Side-chain replacements in a minibinder against a Pseudomonas type III secretion protein

The binder covered a largely nonpolar surface on its target, a type III secretion protein from Pseudomonas. This surface comprised one face of the amino-terminal helix, a proline-rich loop, and a patch around an exposed tryptophan.

Target sequence: MNEALAWAQWWFSPWSQAHEEWDELSQCIGLDDLWRAQHSRASVALNIAPCLPLPPQSAVLQLALASAEQLQQMLALLGHICHRPVDGAVSDAQHLWCLRLSKAITLEALLPGDADPLHLLQAWVEPAVWQRLRLRFPPQRVRRLEYQQLALEDTRGRLDTLWKALVWRVISPNDEDFPSS

Starting binder, 65 residues in three helices: GKEELQEALVDFYRSEDDLPGFEAADFTDEDAGDDDKVLFYLFSRYVAKSTEAELQEYYDWLMSQ

Modelled complex:
């Protein structure tokens, strides 16, 4: 698989994977038949600045290209790591894994109070990546998160550890995670 | 130079030999139905607008894959 091709495909058409509640896409059905006008209108409507793709680190690339099911599983694990399991249940094995990781990264230093764990994703990726990646989540959740404008300082190393571990756990199949038992 | 980087990057995503370069004119409505051609045209347009430093960074990443 050509990952560079897939990265560029996503970068220029991120709405192909957008959460269904992003109503701006239905408003972009253009008065203009040219694809160029349609892409420009979609970008403006979704507040996406045009630019050349940024070179991604491998974990960012894998997360951006993850299936909806894989991304939802990452969110469920993230919630349990942060002790805010609003995004779903996990298996007992996954729960123990989340507890170990939460302790290792010292969560209280990363995410204050009742903040949405999705802030950790926004803080981890470059702004241009976030402009496109946020489309994968419900727009009301994104709107609330961006309104708070939470600043996470001096956290890059722990964010790298967190997200590399999450991506590895979900994309690297593990039979212990399935509830066949 | 910058122009060589631009052409190398555009050529990486060129799906057909006869597709126009990054400064070529028209992209047709028929082409808009072909995802590979749409990708090529969009990528080419932003390559034309980018700085040499941005092009070099992306090129280095592509060559490291």
């Amino acid at each position: 698989m050509n990952e560079a091709l897939a990265w560029a495909q996503w970068w220029f058409s991120p709405w192909s994977q957008a959460h269904e509640e992003w109503d701006e896409l239905s408003q972009c059905i253009g008065l203009d038949d040219l694809w160029r006008a349609q892409h420009s209108r979609a970008s403006v409507a979704l507040n996406i600045a045009p630019c050349l793709p940024l070179p991604p680190q491998s974990a960012v690339l894998q997360l951006a290209l993850a299936s909806a099911e894989q991304l939802q599983q990452m969110l469920a694990l993230l919630g349990h790591i942060c002790h805010r399991p609003v995004d779903g249940a996990v298996s007992d094995a996954q729960h123990l894994w989340c507890l170990r990781l939460s302790k290792a990264i010292t969560l209280e230093a990363l995410l204050p109070g009742d903040a949405d764990p999705l802030h950790l994703l926004q803080a981890w990726v470059e702004p241009a990546v976030w402009q496109r990646l946020r489309l994968r989540f419900p727009p009301q959740r994104v709107r609330r998160l961006e309104y708070q404008q939470l600043a996470l300082e001096d956290t890059r190393g722990r964010l790298d550890t967190l997200w590399k571990a999450l991506v590895w756990r979900v994309i690297s199949p593990n039979d212990e995670d399935f509830p066949s038992s | 130079g910058k122009e060589e980087l631009q052409e190398a990057l555009v050529d990486f995503y060129r799906s057909e030999d006869d597709l126009p370069g990054f400064e070529a004119a028209d992209f047709t409505d028929e082409d808009a139905g072909d995802d590979d051609k749409v990708l090529f045209y969009l990528f080419s347009r932003y390559v034309a607008k980018s700085t040499e430093a941005e092009l070099q960074e992306y090129y280095d990443w592509l060559m490291s894959q």

All structures and effects described here came from a predictive model, not from measurement, and real binding may differ. Each mutant was made from, and compared with, the best design up to that point, called the parent.

1. W61I replaced a tryptophan in the binder's third helix that lay against target Ala4, Trp7, Pro55, Pro56 and Leu61. It yielded a looser predicted binder. The mutant could not be placed reliably on the target, which suggested that isoleucine was too small to bridge helix and loop as the indole had.

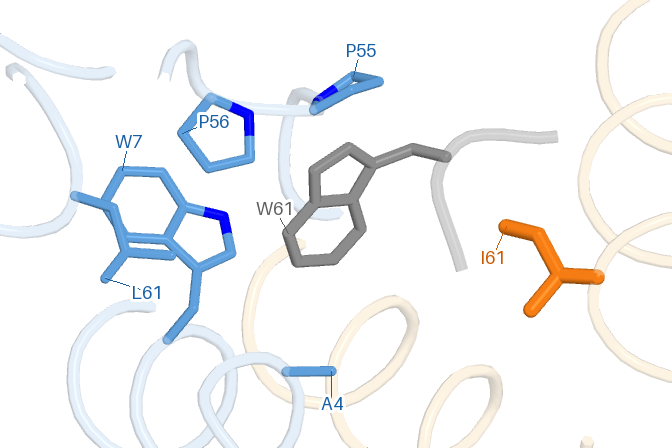
W61I overlaid on the parent's pose, with the old side chain gray, the new one orange, and target Ala4, Trp7, Pro55, Pro56 and Leu61 blue. The close-ups each come from a single predicted structure, whose polar contacts are dashed; a bond that most other predictions lack is treated as absent in the text.

2. Y58A removed a third-helix ring that rested on target Pro53 and Pro55. The mutant was predicted to bind less tightly than the parent. Its bound position was uncertain, plausibly because aromatic rings stack well on proline and a methyl group offers little substitute.

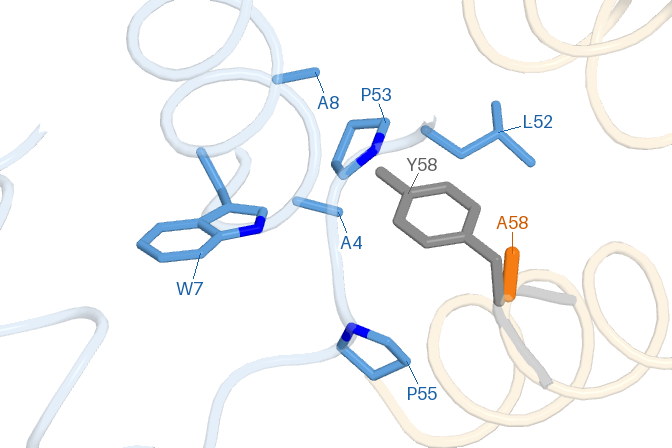
Y58A beside target Leu52, Pro53 and Pro55.

3. E57M exchanged the neighboring glutamate, which touched target Pro55, for methionine. With this replacement present, the modelled hold loosened. No dependable complex emerged, so the cause remained unclear, although added hydrophobicity beside the proline was evidently not enough.

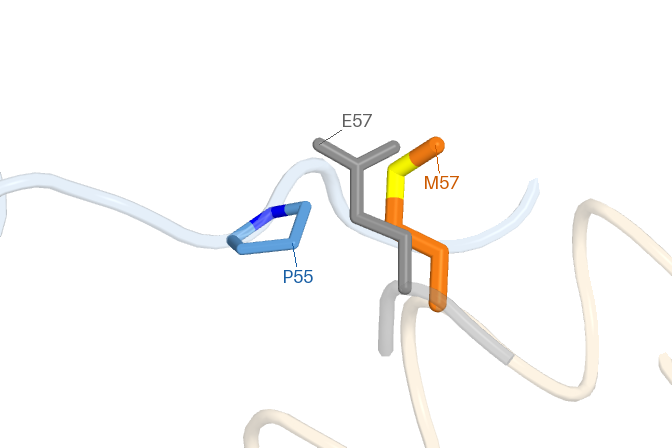
E57M next to target Pro55.

4. Y46N put asparagine in place of a second-helix tyrosine that contacted target Phe12, Pro50, Cys51 and Leu52. The binder was expected to bind far more tightly, and this mutant became the parent. Asn46 still touched target Phe12 and Cys51, and it hydrogen-bonded to the Cys51 backbone. Elsewhere, binder Phe27 and Tyr41 reached target Arg36, and binder Asp29 bonded to the backbone of target Trp35, while some packing on target Ala4, Pro53 and Pro55 was lost. The short amide probably satisfied an exposed backbone group and let the binder settle differently.

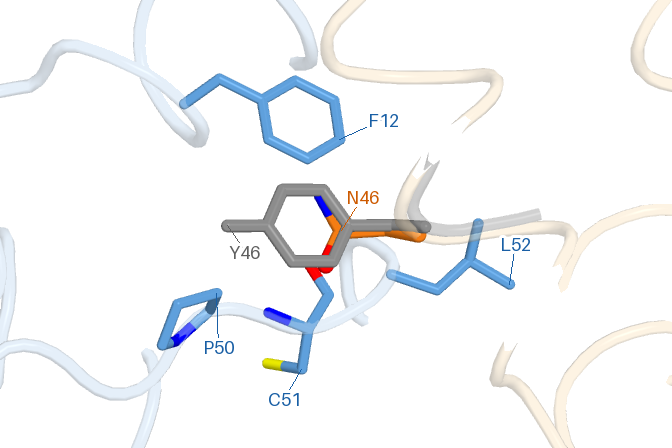
Y46N among target Phe12, Pro50, Cys51 and Leu52.

5. L42N, E57R and L62F were combined. In the second helix, Leu42 had nestled among target Phe12, Trp35 and His39; in the third, Glu57 had met target Pro55 and Leu62 had grazed target Met1 and Ala4. Together they yielded a much looser predicted binder, with no well-defined placement. Burying a polar amide among aromatic rings was a likely cost, but no single replacement could be blamed.

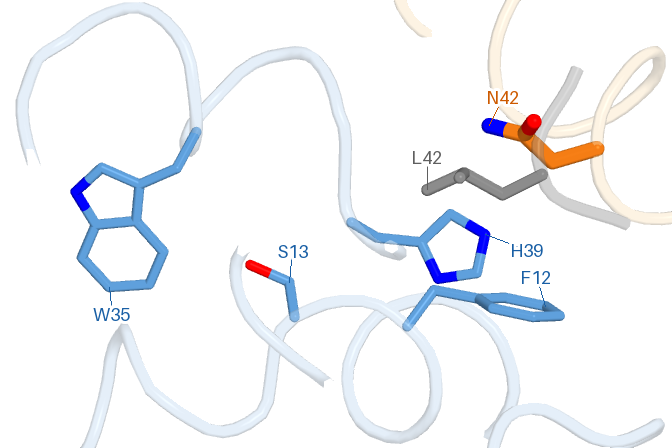
L42N with target Phe12, Trp35 and His39.

6. D29E lengthened a loop aspartate that touched target Leu34 and Trp35, hydrogen-bonded to the Trp35 backbone and formed a salt bridge with Arg36. The mutant was computed to bind less tightly than the parent. Glu29 retained only the Leu34 contact, and binder Tyr41 lost target Trp35 and Arg36. In this parent, the extra methylene seemed to carry the carboxylate out of register with its partners.

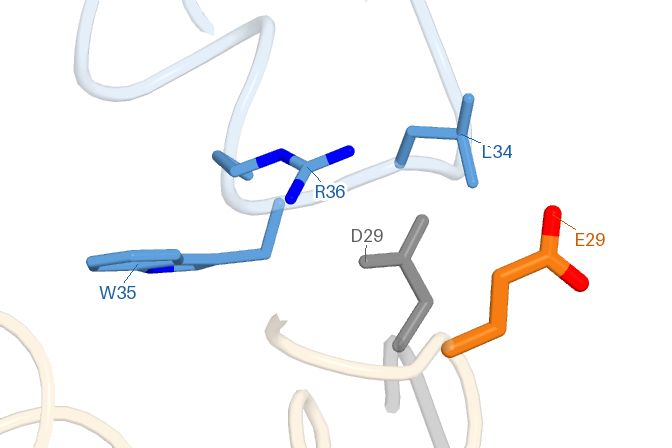
D29E beside target Leu34, Trp35 and Arg36.

7. S50D placed a charge in the loop after the second helix, where serine had lain against target Leu52. With aspartate present, the predicted hold loosened greatly. The model found no convincing arrangement, perhaps because a carboxylate is costly to strip of water beside a leucine.

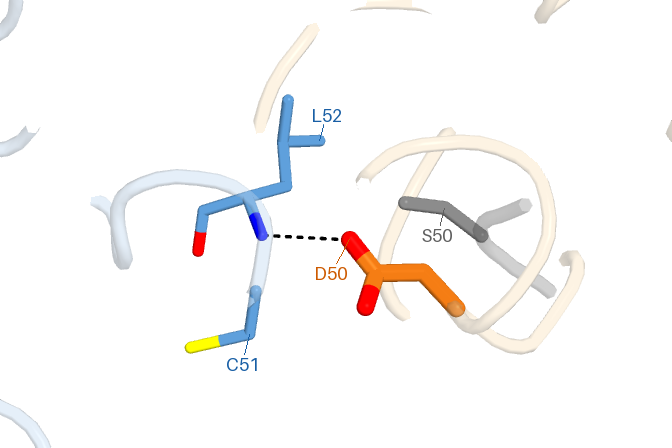
S50D near target Cys51 and Leu52.

8. Y58L substituted leucine for the tyrosine, which in this parent covered target Leu52 and Pro53. The binder was expected to bind far less tightly. Leu58 met target Leu52 and Pro55, but the binder shifted, and its Phe27, Asp29 and Tyr41 each lost an interaction with target Trp35. Taken with Y58A, this implied that the large ring helped orient the whole binder.

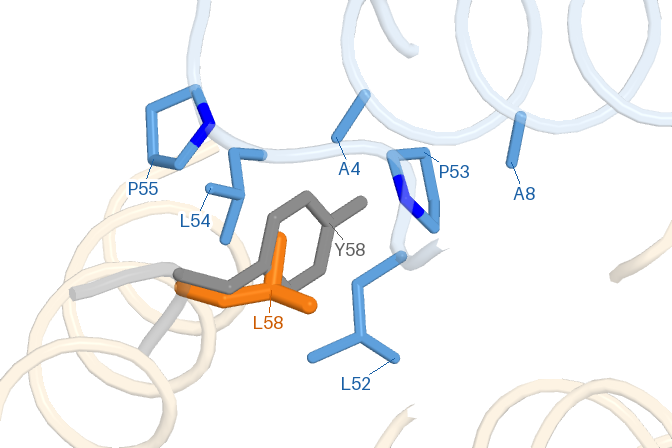
Y58L against target Leu52, Pro53 and Pro55.

9. D17L replaced a first-helix aspartate that only brushed target Leu5. It yielded a tighter predicted binder and was carried forward. Leu17 packed against that target leucine, and the nonpolar pairing apparently outweighed the loss of the hydrogen bond from binder Asp29 to the backbone of target Trp35.

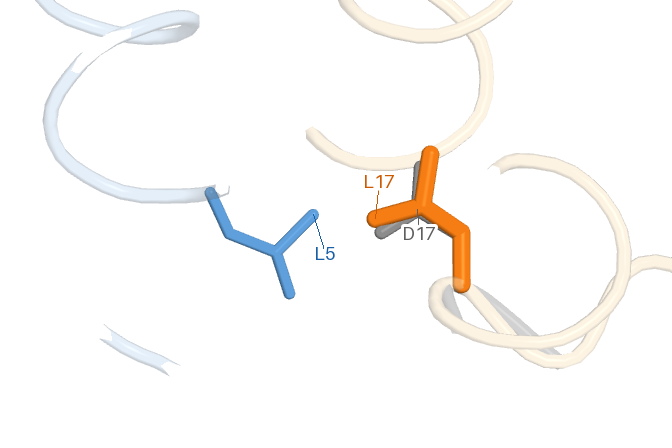
D17L facing target Leu5.

10. A32M enlarged a loop alanine that sat on target Trp35. The mutant was predicted to bind about as tightly as the parent and was not retained. Met32 lay on target Leu34 instead, presumably trading one nonpolar contact for another of similar worth.

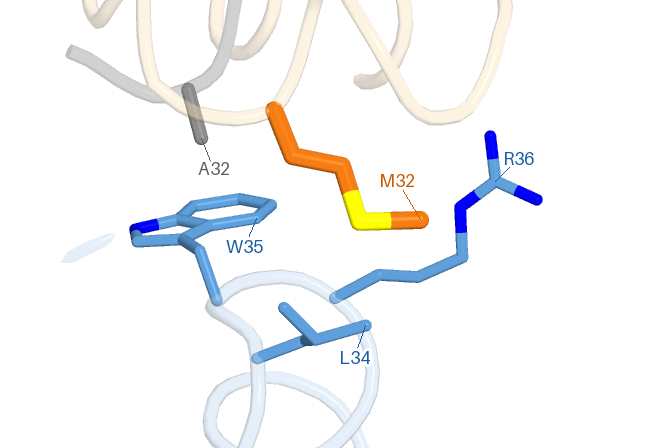
A32M with target Leu34, Trp35 and Arg36.

11. V38S introduced serine for a second-helix valine that also touched target Trp35. The modelled hold stayed about the same, and the parent was kept. Ser38 still reached the tryptophan, suggesting that a small side chain of either polarity sufficed.

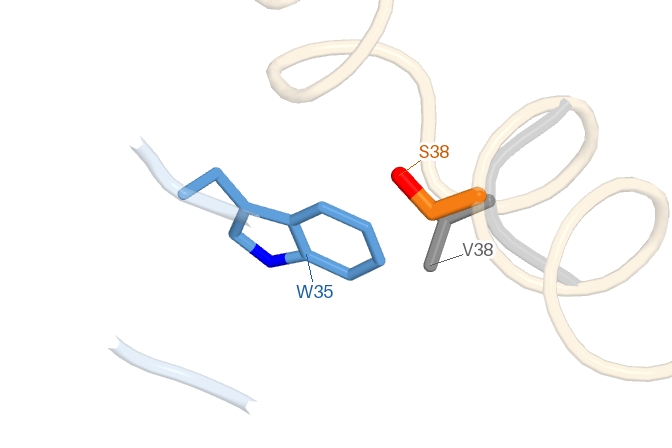
V38S beside target Trp35.

12. E54L, E57D and Q65E altered the third helix and the binder's tail. Glu57 had rested on target Pro55, whereas Glu54 had only skimmed target Leu52, and Gln65 target Met1 and Glu3. With all three, binding was expected to be far weaker. No trustworthy structure resulted, and their effects could not be separated.

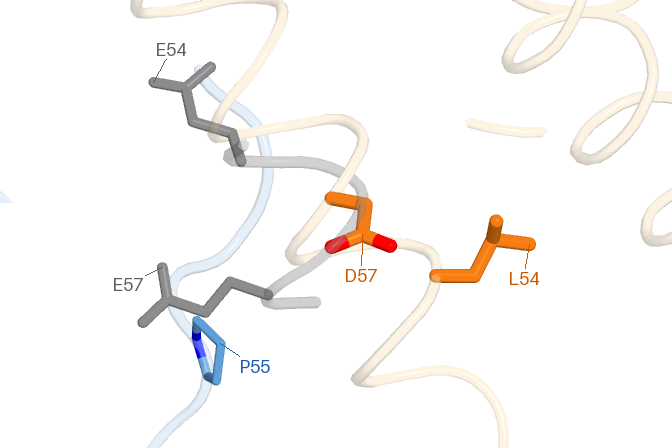
E57D and E54L overlaid on the parent's pose, with target Pro55.

13. F27D, L42Y and L62M came together. Loop residue Phe27 had lain on target Trp35 and Arg36, Leu42 had contacted target Phe12, Trp35 and His39, and Leu62 had scarcely reached target Met1 and Ala4. The set yielded a far looser predicted binder. Asp27 kept only a backbone hydrogen bond to target Arg36, Tyr42 no longer touched target Trp35, and Met62 remained peripheral. Uncovering the tryptophan was a plausible cause, though each replacement's share was unknown.

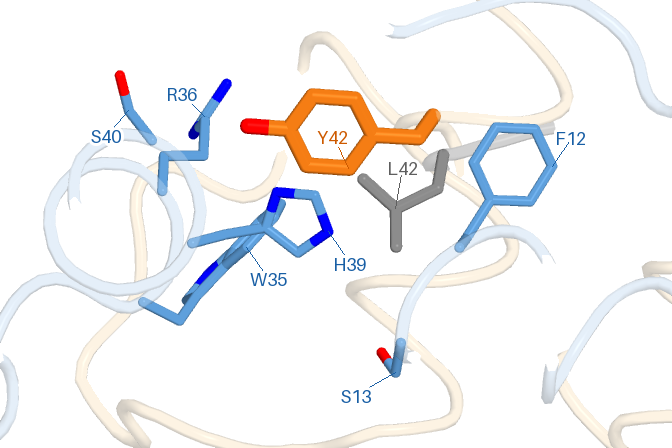
L42Y among target Phe12, Trp35, Arg36 and His39.

14. F12Q, Y13L and D29E changed the first helix and the following loop. Binder Phe12, Tyr13 and Asp29 had by now been touching only target Met1, Leu5 and Leu34, respectively. The mutant was predicted to bind more tightly and became the parent. Gln12 made no lasting contact and Leu13 only grazed target Leu5, but Glu29 packed on target Leu34 and Trp35 and hydrogen-bonded to the backbones of Trp35 and Arg36. Unlike in mutant 6, aspartate had no polar bonds to forfeit, so the longer reach may have helped, although the gain belonged to the three jointly.

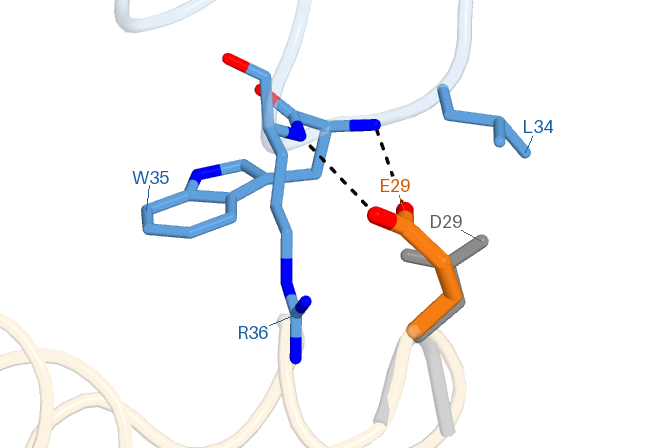
D29E with target Leu34, Trp35 and Arg36.

15. E54K reversed the charge of a third-helix residue in marginal contact with target Leu52. With lysine present, the computed hold loosened sharply. The binder had no reliable placement, and so slight an original contact did not explain the loss.

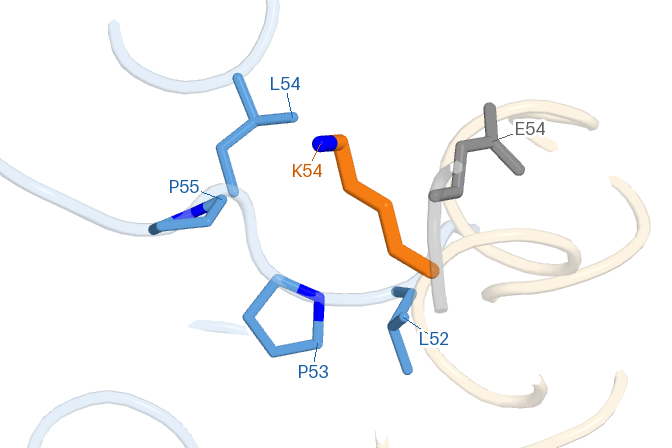
E54K overlaid on the parent's pose, near target Leu52 through Pro55.

16. F27V shrank the loop residue that lay on target Trp35 and made a backbone hydrogen bond to Arg36. The binder was expected to bind about as tightly, and the parent stood. Val27 still touched the tryptophan, and a new backbone bond from binder Thr28 to target Trp35 may have offset lost bonds to target Arg36 and reduced packing by binder Leu42.

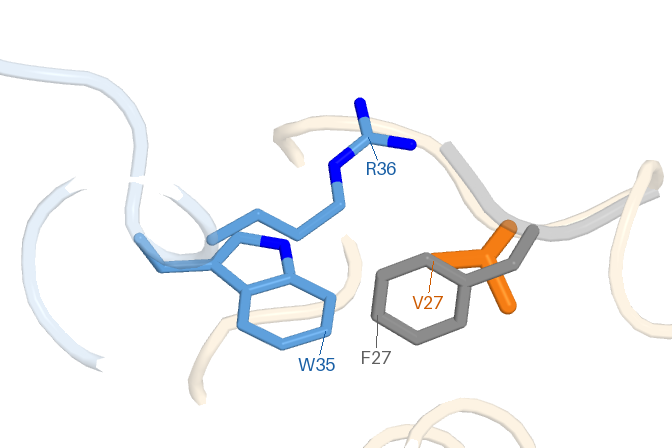
F27V beside target Trp35 and Arg36.

17. L55S replaced a third-helix leucine that hardly reached target Leu52. It yielded a far looser predicted binder, whose position on the target was unresolved. Interface contacts did not account for this; the leucine may have supported the binder's own core.

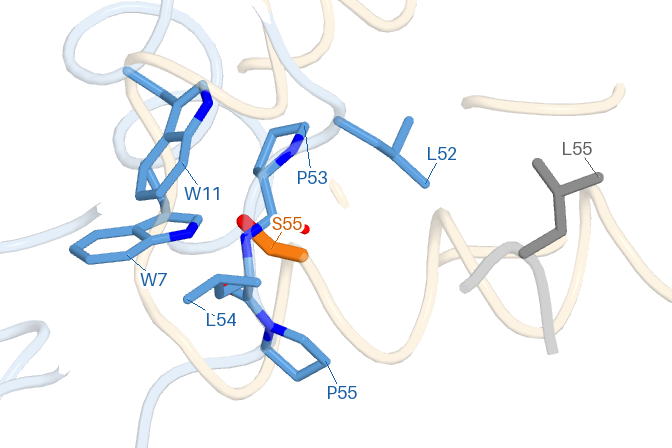
L55S overlaid on the parent's pose, with target Trp7, Trp11 and Leu52 through Pro55.

The best design was mutant 14, which carried F12Q, Y13L, D17L, D29E and Y46N. Its interface was modelled with confidence, and it was predicted to bind far more tightly than the starting binder.

Final sequence: GKEELQEALVDQLRSELDLPGFEAADFTEEDAGDDDKVLFYLFSRNVAKSTEAELQEYYDWLMSQ

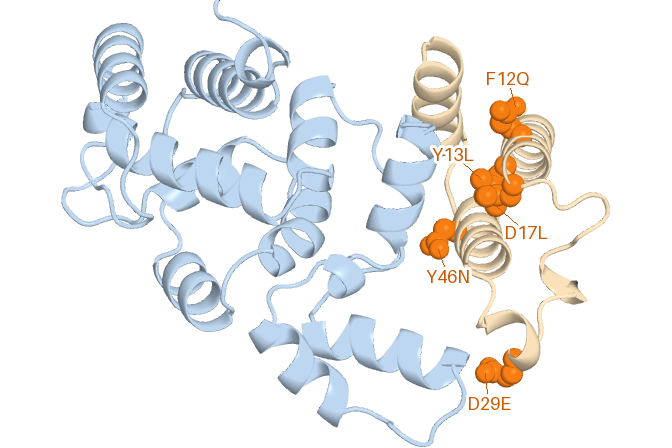
The final complex, with the target pale blue, the binder pale orange, and side chains that differ from the start as orange spheres.

Against this target, the predictions favored large aromatics at binder positions 58 and 61 over the proline-rich loop, a short amide at 46 to bond with the backbone of target Cys51, and leucine at 17 against target Leu5. Binder Leu39, Leu42 and Phe43 formed a nonpolar center around target Phe12, although none was varied alone. Around target Trp35, the predictions accepted phenylalanine or valine at binder position 27 and tolerated change at 32 and 38, while the preferred acid at 29 appeared to be whichever could reach the target backbone. They disfavored smaller side chains at binder positions 58 and 61, aspartate at 50, and the combinations that made 42 more polar. They also favored keeping binder Glu54, Leu55 and Glu57, despite their modest contact with the target.